Designing a nanobody against a HicA toxin

The target is a HicA family toxin from a bacterial addiction module, found in a candidate phylum; the sequence here may be one domain of the protein.

Target sequence: MPRITPIHWRKLLKVLEMEGAIVVGQTGDHIELKKPGAIRRLVVPRYKNIPVFIIENNLKTAGISRQRYFELLRKV

Starting nanobody: DVQLVESGGGSVQAGGSLRLSCAASGKNFRIKDMGWFRQAPGKEREGVAAGFYRPGVAYYADSVKGRFTVSLDNAENTVYLQMNSLKPEDTALYYCAAWVGKPDDDDDEGEIAYWGQGTQVTVSS

Folding the sequences together gives this model.
Amino acid sequence: MPRITPIHWRKLLKVLEMEGAIVVGQTGDHIELKKPGAIRRLVVPRYKNIPVFIIENNLKTAGISRQRYFELLRKV
Amino acid sequence: DVQLVESGGGSVQAGGSLRLSCAASGKNFRIKDMGWFRQAPGKEREGVAAGFYRPGVAYYADSVKGRFTVSLDNAENTVYLQMNSLKPEDTALYYCAAWVGKPDDDDDEGEIAYWGQGTQVTVSS
Repeated sequence: MPRITPIHWRKLLKVLEMEGAIVVGQTGDHIELKKPGAIRRLVVPRYKNIPVFIIENNLKTAGISRQRYFELLRKV
Repeated sequence: DVQLVESGGGSVQAGGSLRLSCAASGKNFRIKDMGWFRQAPGKEREGVAAGFYRPGVAYYADSVKGRFTVSLDNAENTVYLQMNSLKPEDTALYYCAAWVGKPDDDDDEGEIAYWGQGTQVTVSS
């Protein structure tokens, strides 16, 4: 079973966009996205290596399963 | 350079509370974000909480969600971690971390550039 590991913020952003999230703004060094059906906005910090717990929080909010995440990650 | 100094660690009984703080000091730096990581004996260092520039947006590890609260004092470059309902598995060395960056640089992406020395939290059953 593959482990989620830190990734570049651009990769996480792309994964979220591929699942229907739309960039709606940027506050400082943080990119904000809105996804239909999500209960709150998604926030992607512009980090070279986003820590796993931040990735997991974004996936949970976006309703992206672990399996789907890895499928998307291969395409970014 | 930036120095990070943690405080507030200690020993408590299970169910207890502690409040950690970490102050950043130094010259010619811009703190993007601050957060907390921890390392228990024999385990890898793991992320615990990160507080972002925007109020009301914070990320937590699943194991601490609902029990820990991170907050930032941007004016003082200080991050806090309020730890409630502590469990023995929360026992670890807690590290403050800071993401720093430079404005005006396309490659100025945040990364953890500075770590504190750590403050020990011990929770007995």

The site spans target strands around His30, Val43 and Pro45, loops carrying Asp29 and Arg46 to Lys48, and a helix bearing Phe53, Ile54, Asn57 and Asn58. Numbering is sequential along each chain and follows no antibody scheme. All structures here are models, and every verdict on binding is computed from them rather than measured. Each variant is made from and compared with the incumbent, the best design so far. Edits always name binder residues.

Q: What does Arg54Thr/Tyr59Phe/Trp99Val do to the starting design?

A: Predicted affinity is about unchanged, and the starting design stays. Thr54 gives up a salt bridge to target Glu32 but still touches Thr27. Phe59 loses the hydrogen bonds to target Asn58 and the Val43 backbone while keeping the ring's packing. Val99 holds target Tyr47 but not Pro51. The lost contacts appear dispensable in this combination.

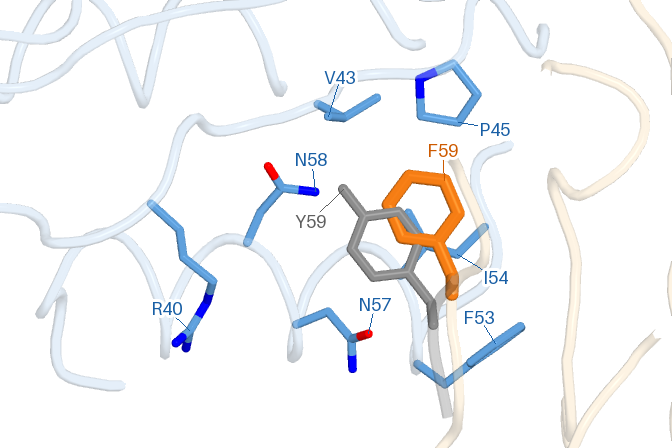
Tyr59Phe near target Val43, Phe53, Ile54 and Asn58, with the old side chain gray, the new one orange and target residues blue. Only one of the repeated predictions is pictured each time, with dashes for its possible hydrogen bonds; the text counts only contacts that most of the models share.

Q: How does Asp33Glu/Phe52Lys/Arg54Pro fare?

A: It is predicted to weaken binding greatly and is dropped. No reliable pose emerges, so only the old contacts offer clues. In CDR1, Asp33 hydrogen-bonds to target His30 and Tyr47, and a longer acid may overshoot them. In CDR2, lysine puts a charge where Phe52 lay against target His30 and Pro45, and proline cannot make Arg54's polar contacts.

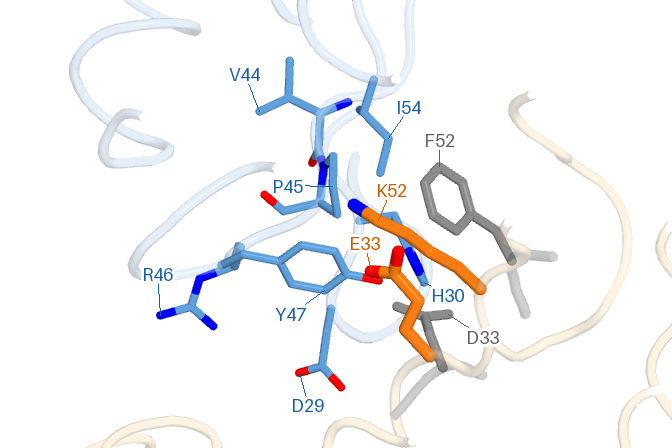
Asp33Glu/Phe52Lys laid onto the earlier pose, near target His30, Pro45 and Tyr47.

Q: What about Tyr53Arg/Glu109Pro/Gly110Arg?

A: The modelled interface is about as good as before, so the incumbent remains. In CDR3, Arg110 keeps the backbone bonds to target Arg46 and Lys48 and adds a salt bridge to Asp29. However, binder Arg30 loses its own bridge to that aspartate, Pro109 gives up target His8 and Trp9, and Arg53 leaves target His30. Gains and losses seem to cancel.

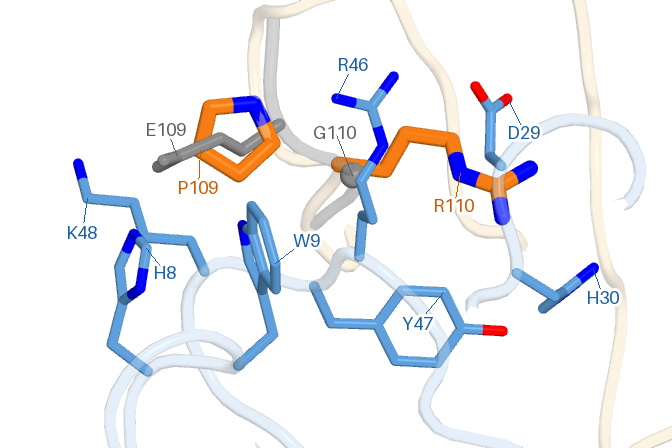
Glu109Pro/Gly110Arg near target His8, Trp9, Asp29, Arg46 and Lys48.

Q: What follows from Tyr53Ser/Trp99Thr/Gly110Ala?

A: Predicted affinity decreases sharply, with no dependable pose, and the variant is discarded. It removes the rings that met target His30, Tyr47 and Pro51, and adds a methyl where the binder backbone meets target Arg46 and Lys48. Each position has already tolerated a different substitution, so the cause is unclear.

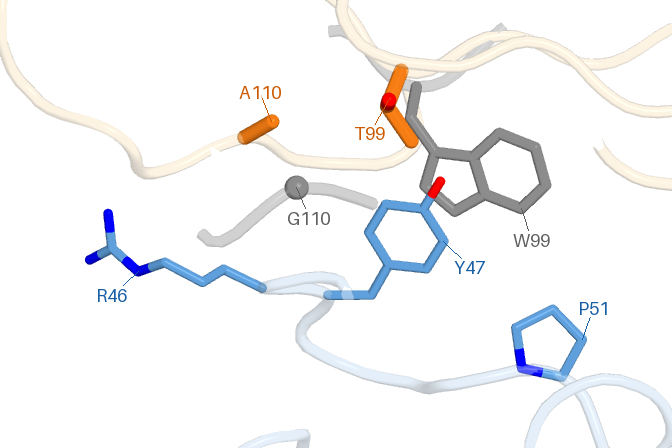
Trp99Thr/Gly110Ala laid onto the earlier pose, near target Arg46, Tyr47 and Pro51.

Q: And Arg30His/Phe52Leu/Trp99Asp?

A: This is a far poorer predicted binder, without a credible pose, and the incumbent stands. The arginine that paired with target Asp29 is gone, as is the ring against target His30 and Pro45. Asp99 would put a charge beside target Tyr47 and Pro51, plausibly a costly place to bury one.

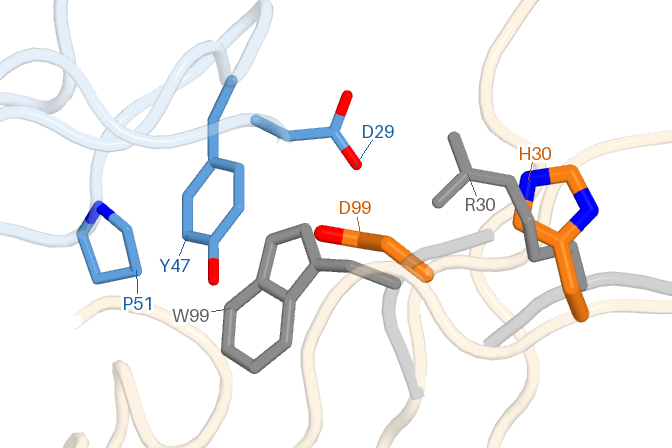
Arg30His/Trp99Asp laid onto the earlier pose, near target Asp29, Tyr47 and Pro51.

Q: What does Trp99Tyr do alone?

A: It is expected to reduce affinity, so tryptophan stays. Tyrosine touches the same target residues, Tyr47 and Pro51, and the contacts do not explain the loss. Size alone is an unlikely answer, since the smaller valine was tolerated alongside other edits.

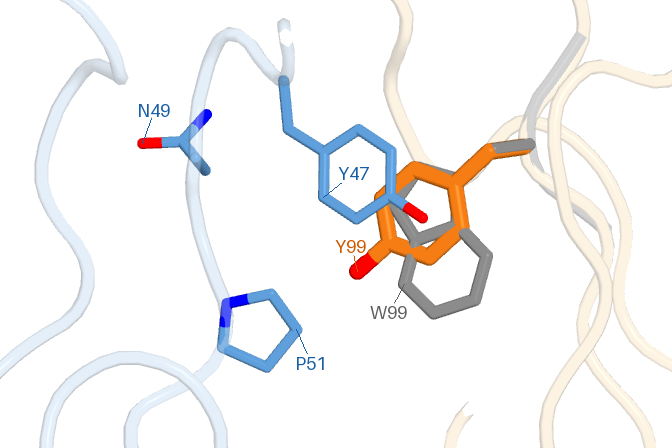
Trp99Tyr near target Tyr47, Asn49 and Pro51.

Q: How does Arg30Gln/Phe52His/Tyr53Asn compare?

A: Predicted binding holds roughly level, and the incumbent is retained. Gln30 loses the bridge to target Asp29, Asn53 leaves target His30, and His52 only grazes it. Binder Tyr59 gains target Pro45, which Phe52 used to cover, while losing its packing against Asn57. That shift may compensate, and none of the replaced side chains looks indispensable.

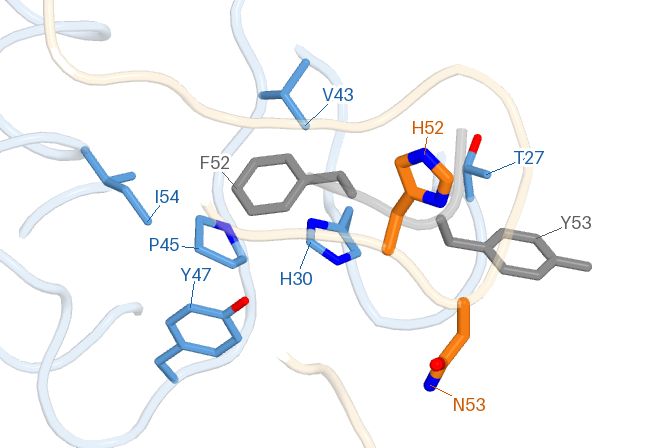
Phe52His/Tyr53Asn near target His30, Val43 and Pro45.

Q: What happens with Asp33Glu/Phe52Ile/Tyr59Asn?

A: The modelled interface deteriorates badly, no pose can be trusted, and the edits are rejected. Asparagine is probably too small and polar to cover target Val43, Phe53 and Ile54 as Tyr59 did. The simultaneous changes to Asp33 and Phe52, both partners of target His30, may contribute.

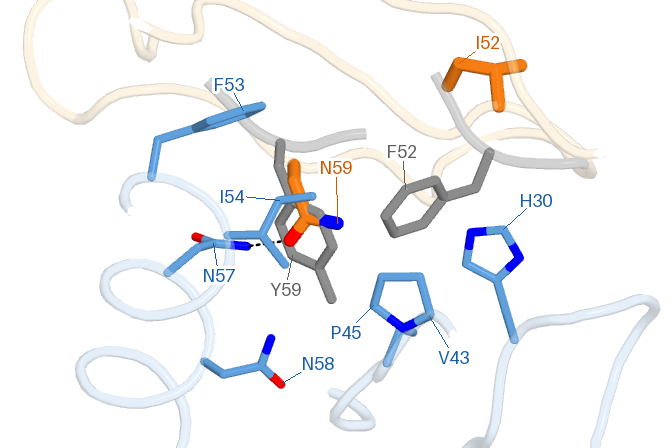
Phe52Ile/Tyr59Asn near target His30, Val43, Pro45, Phe53 and Ile54.

Q: What does Pro55Ala do in CDR2?

A: It is predicted to strengthen binding and becomes the incumbent. Proline made no lasting contact, whereas alanine rests against target His30. Removing proline's backbone constraint may let the loop settle closer to the target.

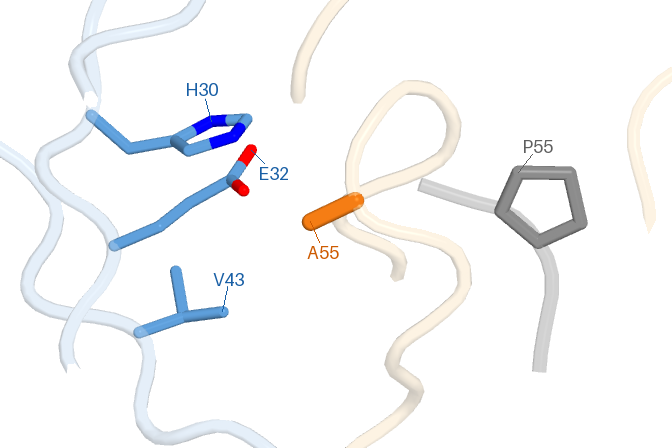
Pro55Ala near target His30, Glu32 and Val43, with the old binder laid onto the new pose.

Q: Where does Ala55Leu/Gly101Leu/Asp105Tyr lead?

A: Predicted affinity increases, and all three edits are carried forward. Leu55 extends from target His30 to Thr27 and Val43, although binder Val57 loses the latter. Leu101 makes a new contact with target Asp29, while Tyr105 finds no steady partner. The extra packing may help, but no single edit can take the credit.

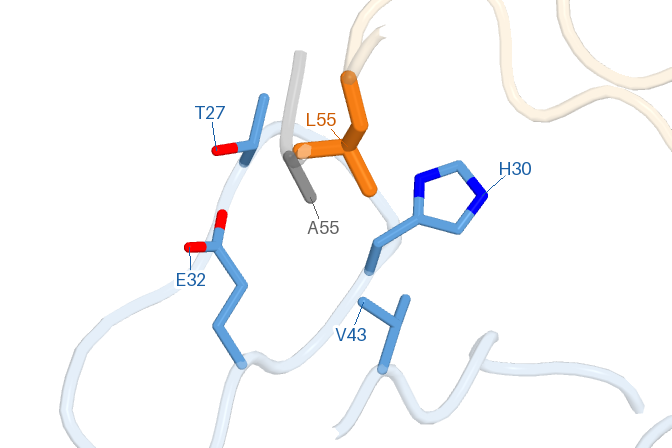
Ala55Leu near target Thr27, His30, Glu32 and Val43.

Q: What is the effect of Gly110Pro?

A: The variant is a poorer predicted binder and is set aside. Proline meets target Asp29 and Tyr47, but it has no amide hydrogen, and the backbone bond to target Arg46 disappears. Binder Asp108, Leu101 and Glu111 also lose interactions, which in this setting seems to outweigh new ones between binder Glu109 and target Trp9 and Arg10.

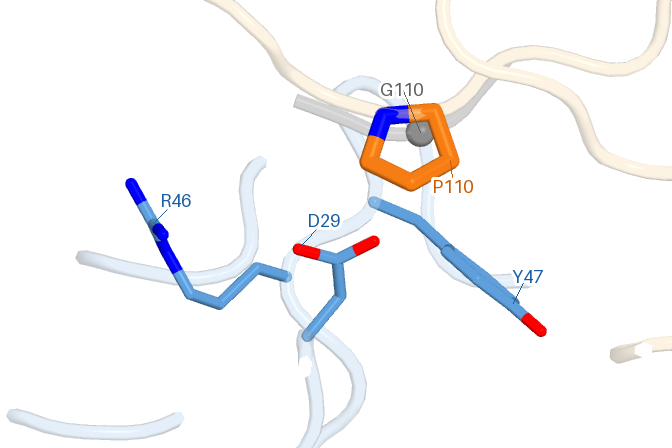
Gly110Pro near target Asp29, Arg46 and Tyr47.

Q: And of Asp107Ala?

A: Predicted affinity hardly moves, so aspartate stays. A salt bridge to target Arg10 gives way to a glancing contact with Arg46, and binder Phe52 picks up target Tyr47. The bridge seems to add little, as is common for ion pairs near water.

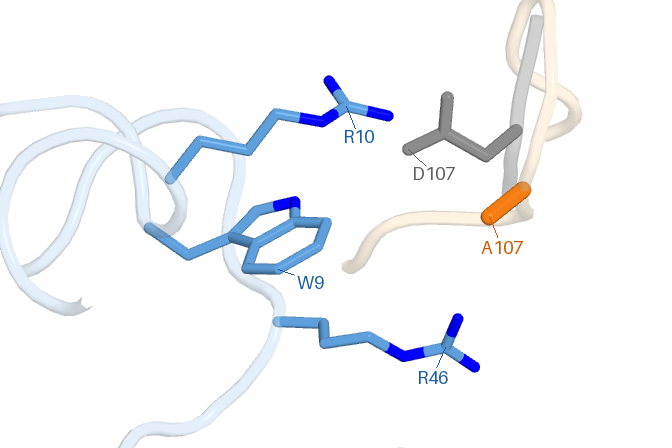
Asp107Ala near target Trp9, Arg10 and Arg46.

Q: How does Asp33Ile/Phe52Leu/Tyr59Val fare?

A: It is expected to reduce affinity severely, yields no convincing pose, and is dropped. Isoleucine cannot make Asp33's hydrogen bonds to target His30 and Tyr47. Leucine and valine replace rings that together covered target Val43, Pro45, Phe53 and Ile54, suggesting that nonpolar character without the right shape is insufficient.

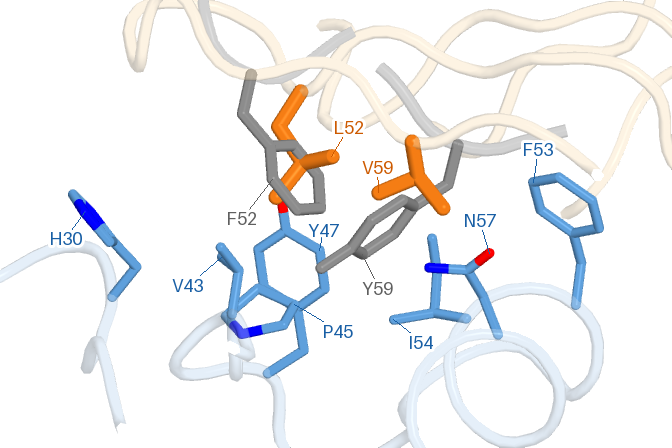
Phe52Leu/Tyr59Val near target Val43, Pro45, Phe53 and Ile54.

Q: What does Ala50Ile do?

A: The modelled interface improves, making this the new incumbent. Alanine reached only target Phe53, while isoleucine also meets Tyr47 and Ile54, apparently filling spare room in a hydrophobic patch. Its neighbours adjust: binder Phe52 releases target Ile54, and binder Tyr59 trades target Phe53 for contacts with Arg40, Val43 and Asn58.

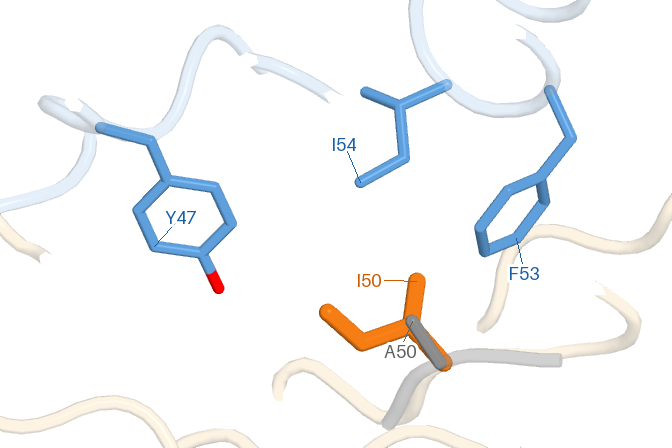
Ala50Ile near target Tyr47, Phe53 and Ile54.

Q: What comes of Tyr59Ser/Asp106Tyr/Glu109Pro?

A: Predicted affinity falls steeply, and the incumbent holds. Ser59 offers just a hydrogen bond to target Asn57 in place of tyrosine's broad packing. Tyr106 has no stable partner, and Pro109 leaves target His8 and Lys48. Because Pro109 was tolerated in an earlier combination, the missing ring is the leading suspect.

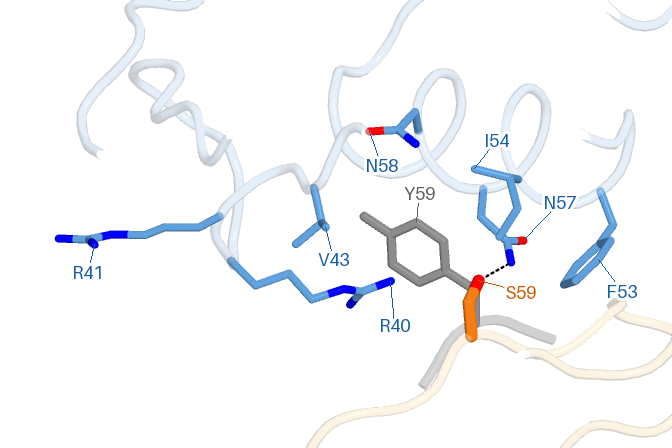
Tyr59Ser near target Arg40, Val43, Ile54, Asn57 and Asn58.

Q: What about Phe52Trp/Val57Leu/Asp107Glu?

A: It is predicted to weaken binding substantially and is not kept. Trp52 adds target Ile54 and a hydrogen bond to Tyr47, Leu57 still only brushes target Val43, and Glu107 keeps the bridge to target Arg46 but not Arg10. Meanwhile binder Leu55 loses target Val43, and binder Tyr59 loses its bond to that residue's backbone. The bulkier ring may be crowding its neighbours.

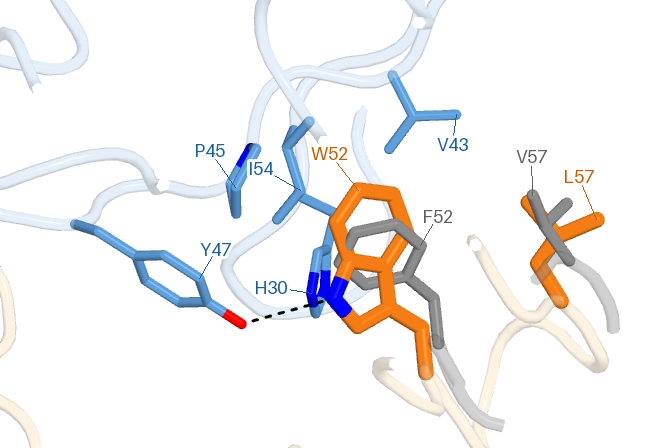
Phe52Trp/Val57Leu near target His30, Val43, Tyr47 and Ile54.

Q: How does Leu55Ile compare?

A: The modelled interface is essentially as good, and leucine remains. Isoleucine keeps target Thr27, His30 and Val43, losing only Glu32. The position appears indifferent to where the side chain branches.

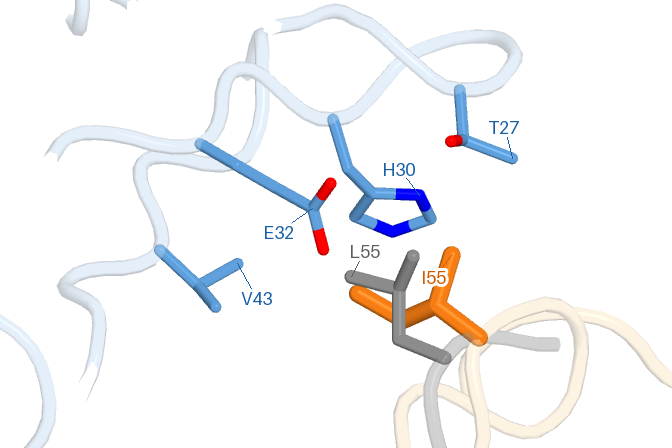
Leu55Ile near target Thr27, His30, Glu32 and Val43.

Q: What follows from Ile50Leu/Leu55Ser/Tyr59Gly?

A: This is a much poorer predicted binder and is discarded. Leu50 keeps isoleucine's partners, but Ser55 retains only target Thr27, and Gly59 merely skims the target helix. Losing the tyrosine probably matters most, though its effect is not isolated.

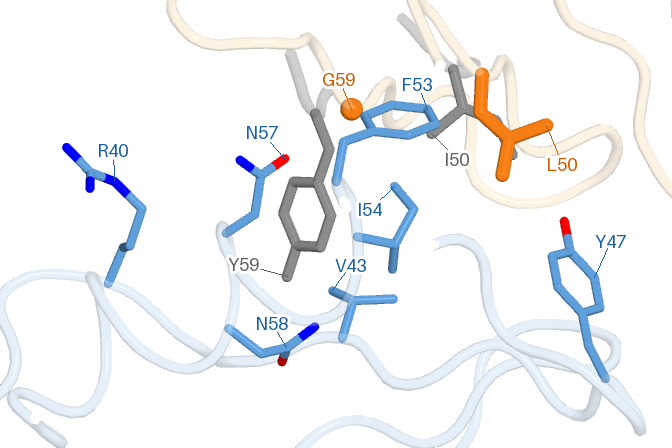
Ile50Leu/Tyr59Gly near target Val43, Tyr47, Phe53, Ile54 and Asn57.

Q: What does Leu55Ala/Tyr105Asp/Gly110Pro do?

A: It is expected to enhance affinity and takes over as incumbent. Ala55 touches only target Glu32, and position 105 still has no steady contact. Pro110 lies against target Tyr47, keeping the backbone bond to Lys48 but not Arg46. Binder Phe37 gains target Phe53 and the backbone of binder Ala58 bonds to target Arg40, while binder Asp107 loses its salt bridges. Gly110Pro alone was unfavorable before Ile50 arrived, so its effect may depend on context, or the other edits may outweigh it.

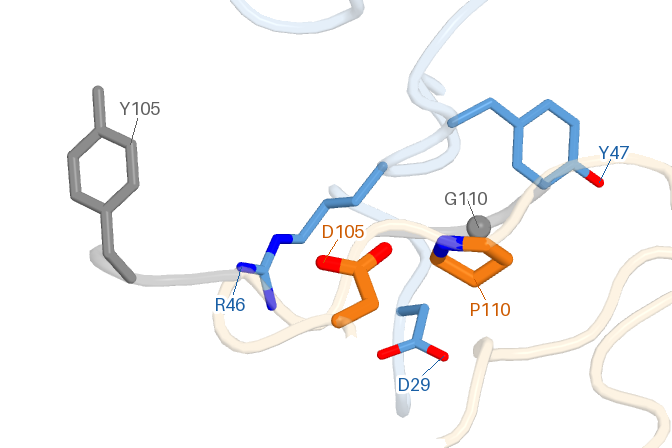
Tyr105Asp/Gly110Pro near target Asp29, Arg46 and Tyr47.

That variant is the best design overall. It carries Ala50Ile/Pro55Ala/Gly101Leu/Gly110Pro, has a confidently modelled interface, and is a far better predicted binder than the start.

Final nanobody: DVQLVESGGGSVQAGGSLRLSCAASGKNFRIKDMGWFRQAPGKEREGVAIGFYRAGVAYYADSVKGRFTVSLDNAENTVYLQMNSLKPEDTALYYCAAWVLKPDDDDDEPEIAYWGQGTQVTVSS

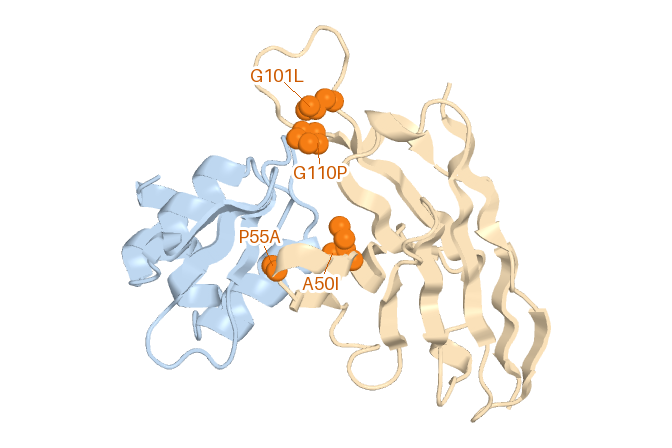
The final complex, with the target pale blue, the binder pale orange and side chains that differ from the start as orange spheres.

For this target, the predictions favor close nonpolar packing over Val43, Pro45, Tyr47, Pro51, Phe53 and Ile54. On the binder, that means isoleucine rather than alanine at 50, a modest ring at 52, tryptophan rather than tyrosine at 99, and an aromatic residue at 59, whose hydroxyl seems optional. Position 55 does better with alanine than proline and also accepts leucine or isoleucine. Around this core, the favored designs keep binder Asp33 bonded to target His30 and Tyr47, and the backbone at binder position 110 bonded to target Lys48. The salt bridges from binder positions 30, 54 and 107 appear expendable.

The predictions argue against shrinking binder Tyr59, replacing Asp33, putting tryptophan or a non-aromatic residue at 52, and placing an acid at 99. Those warnings all come from combined edits, so each carries some doubt.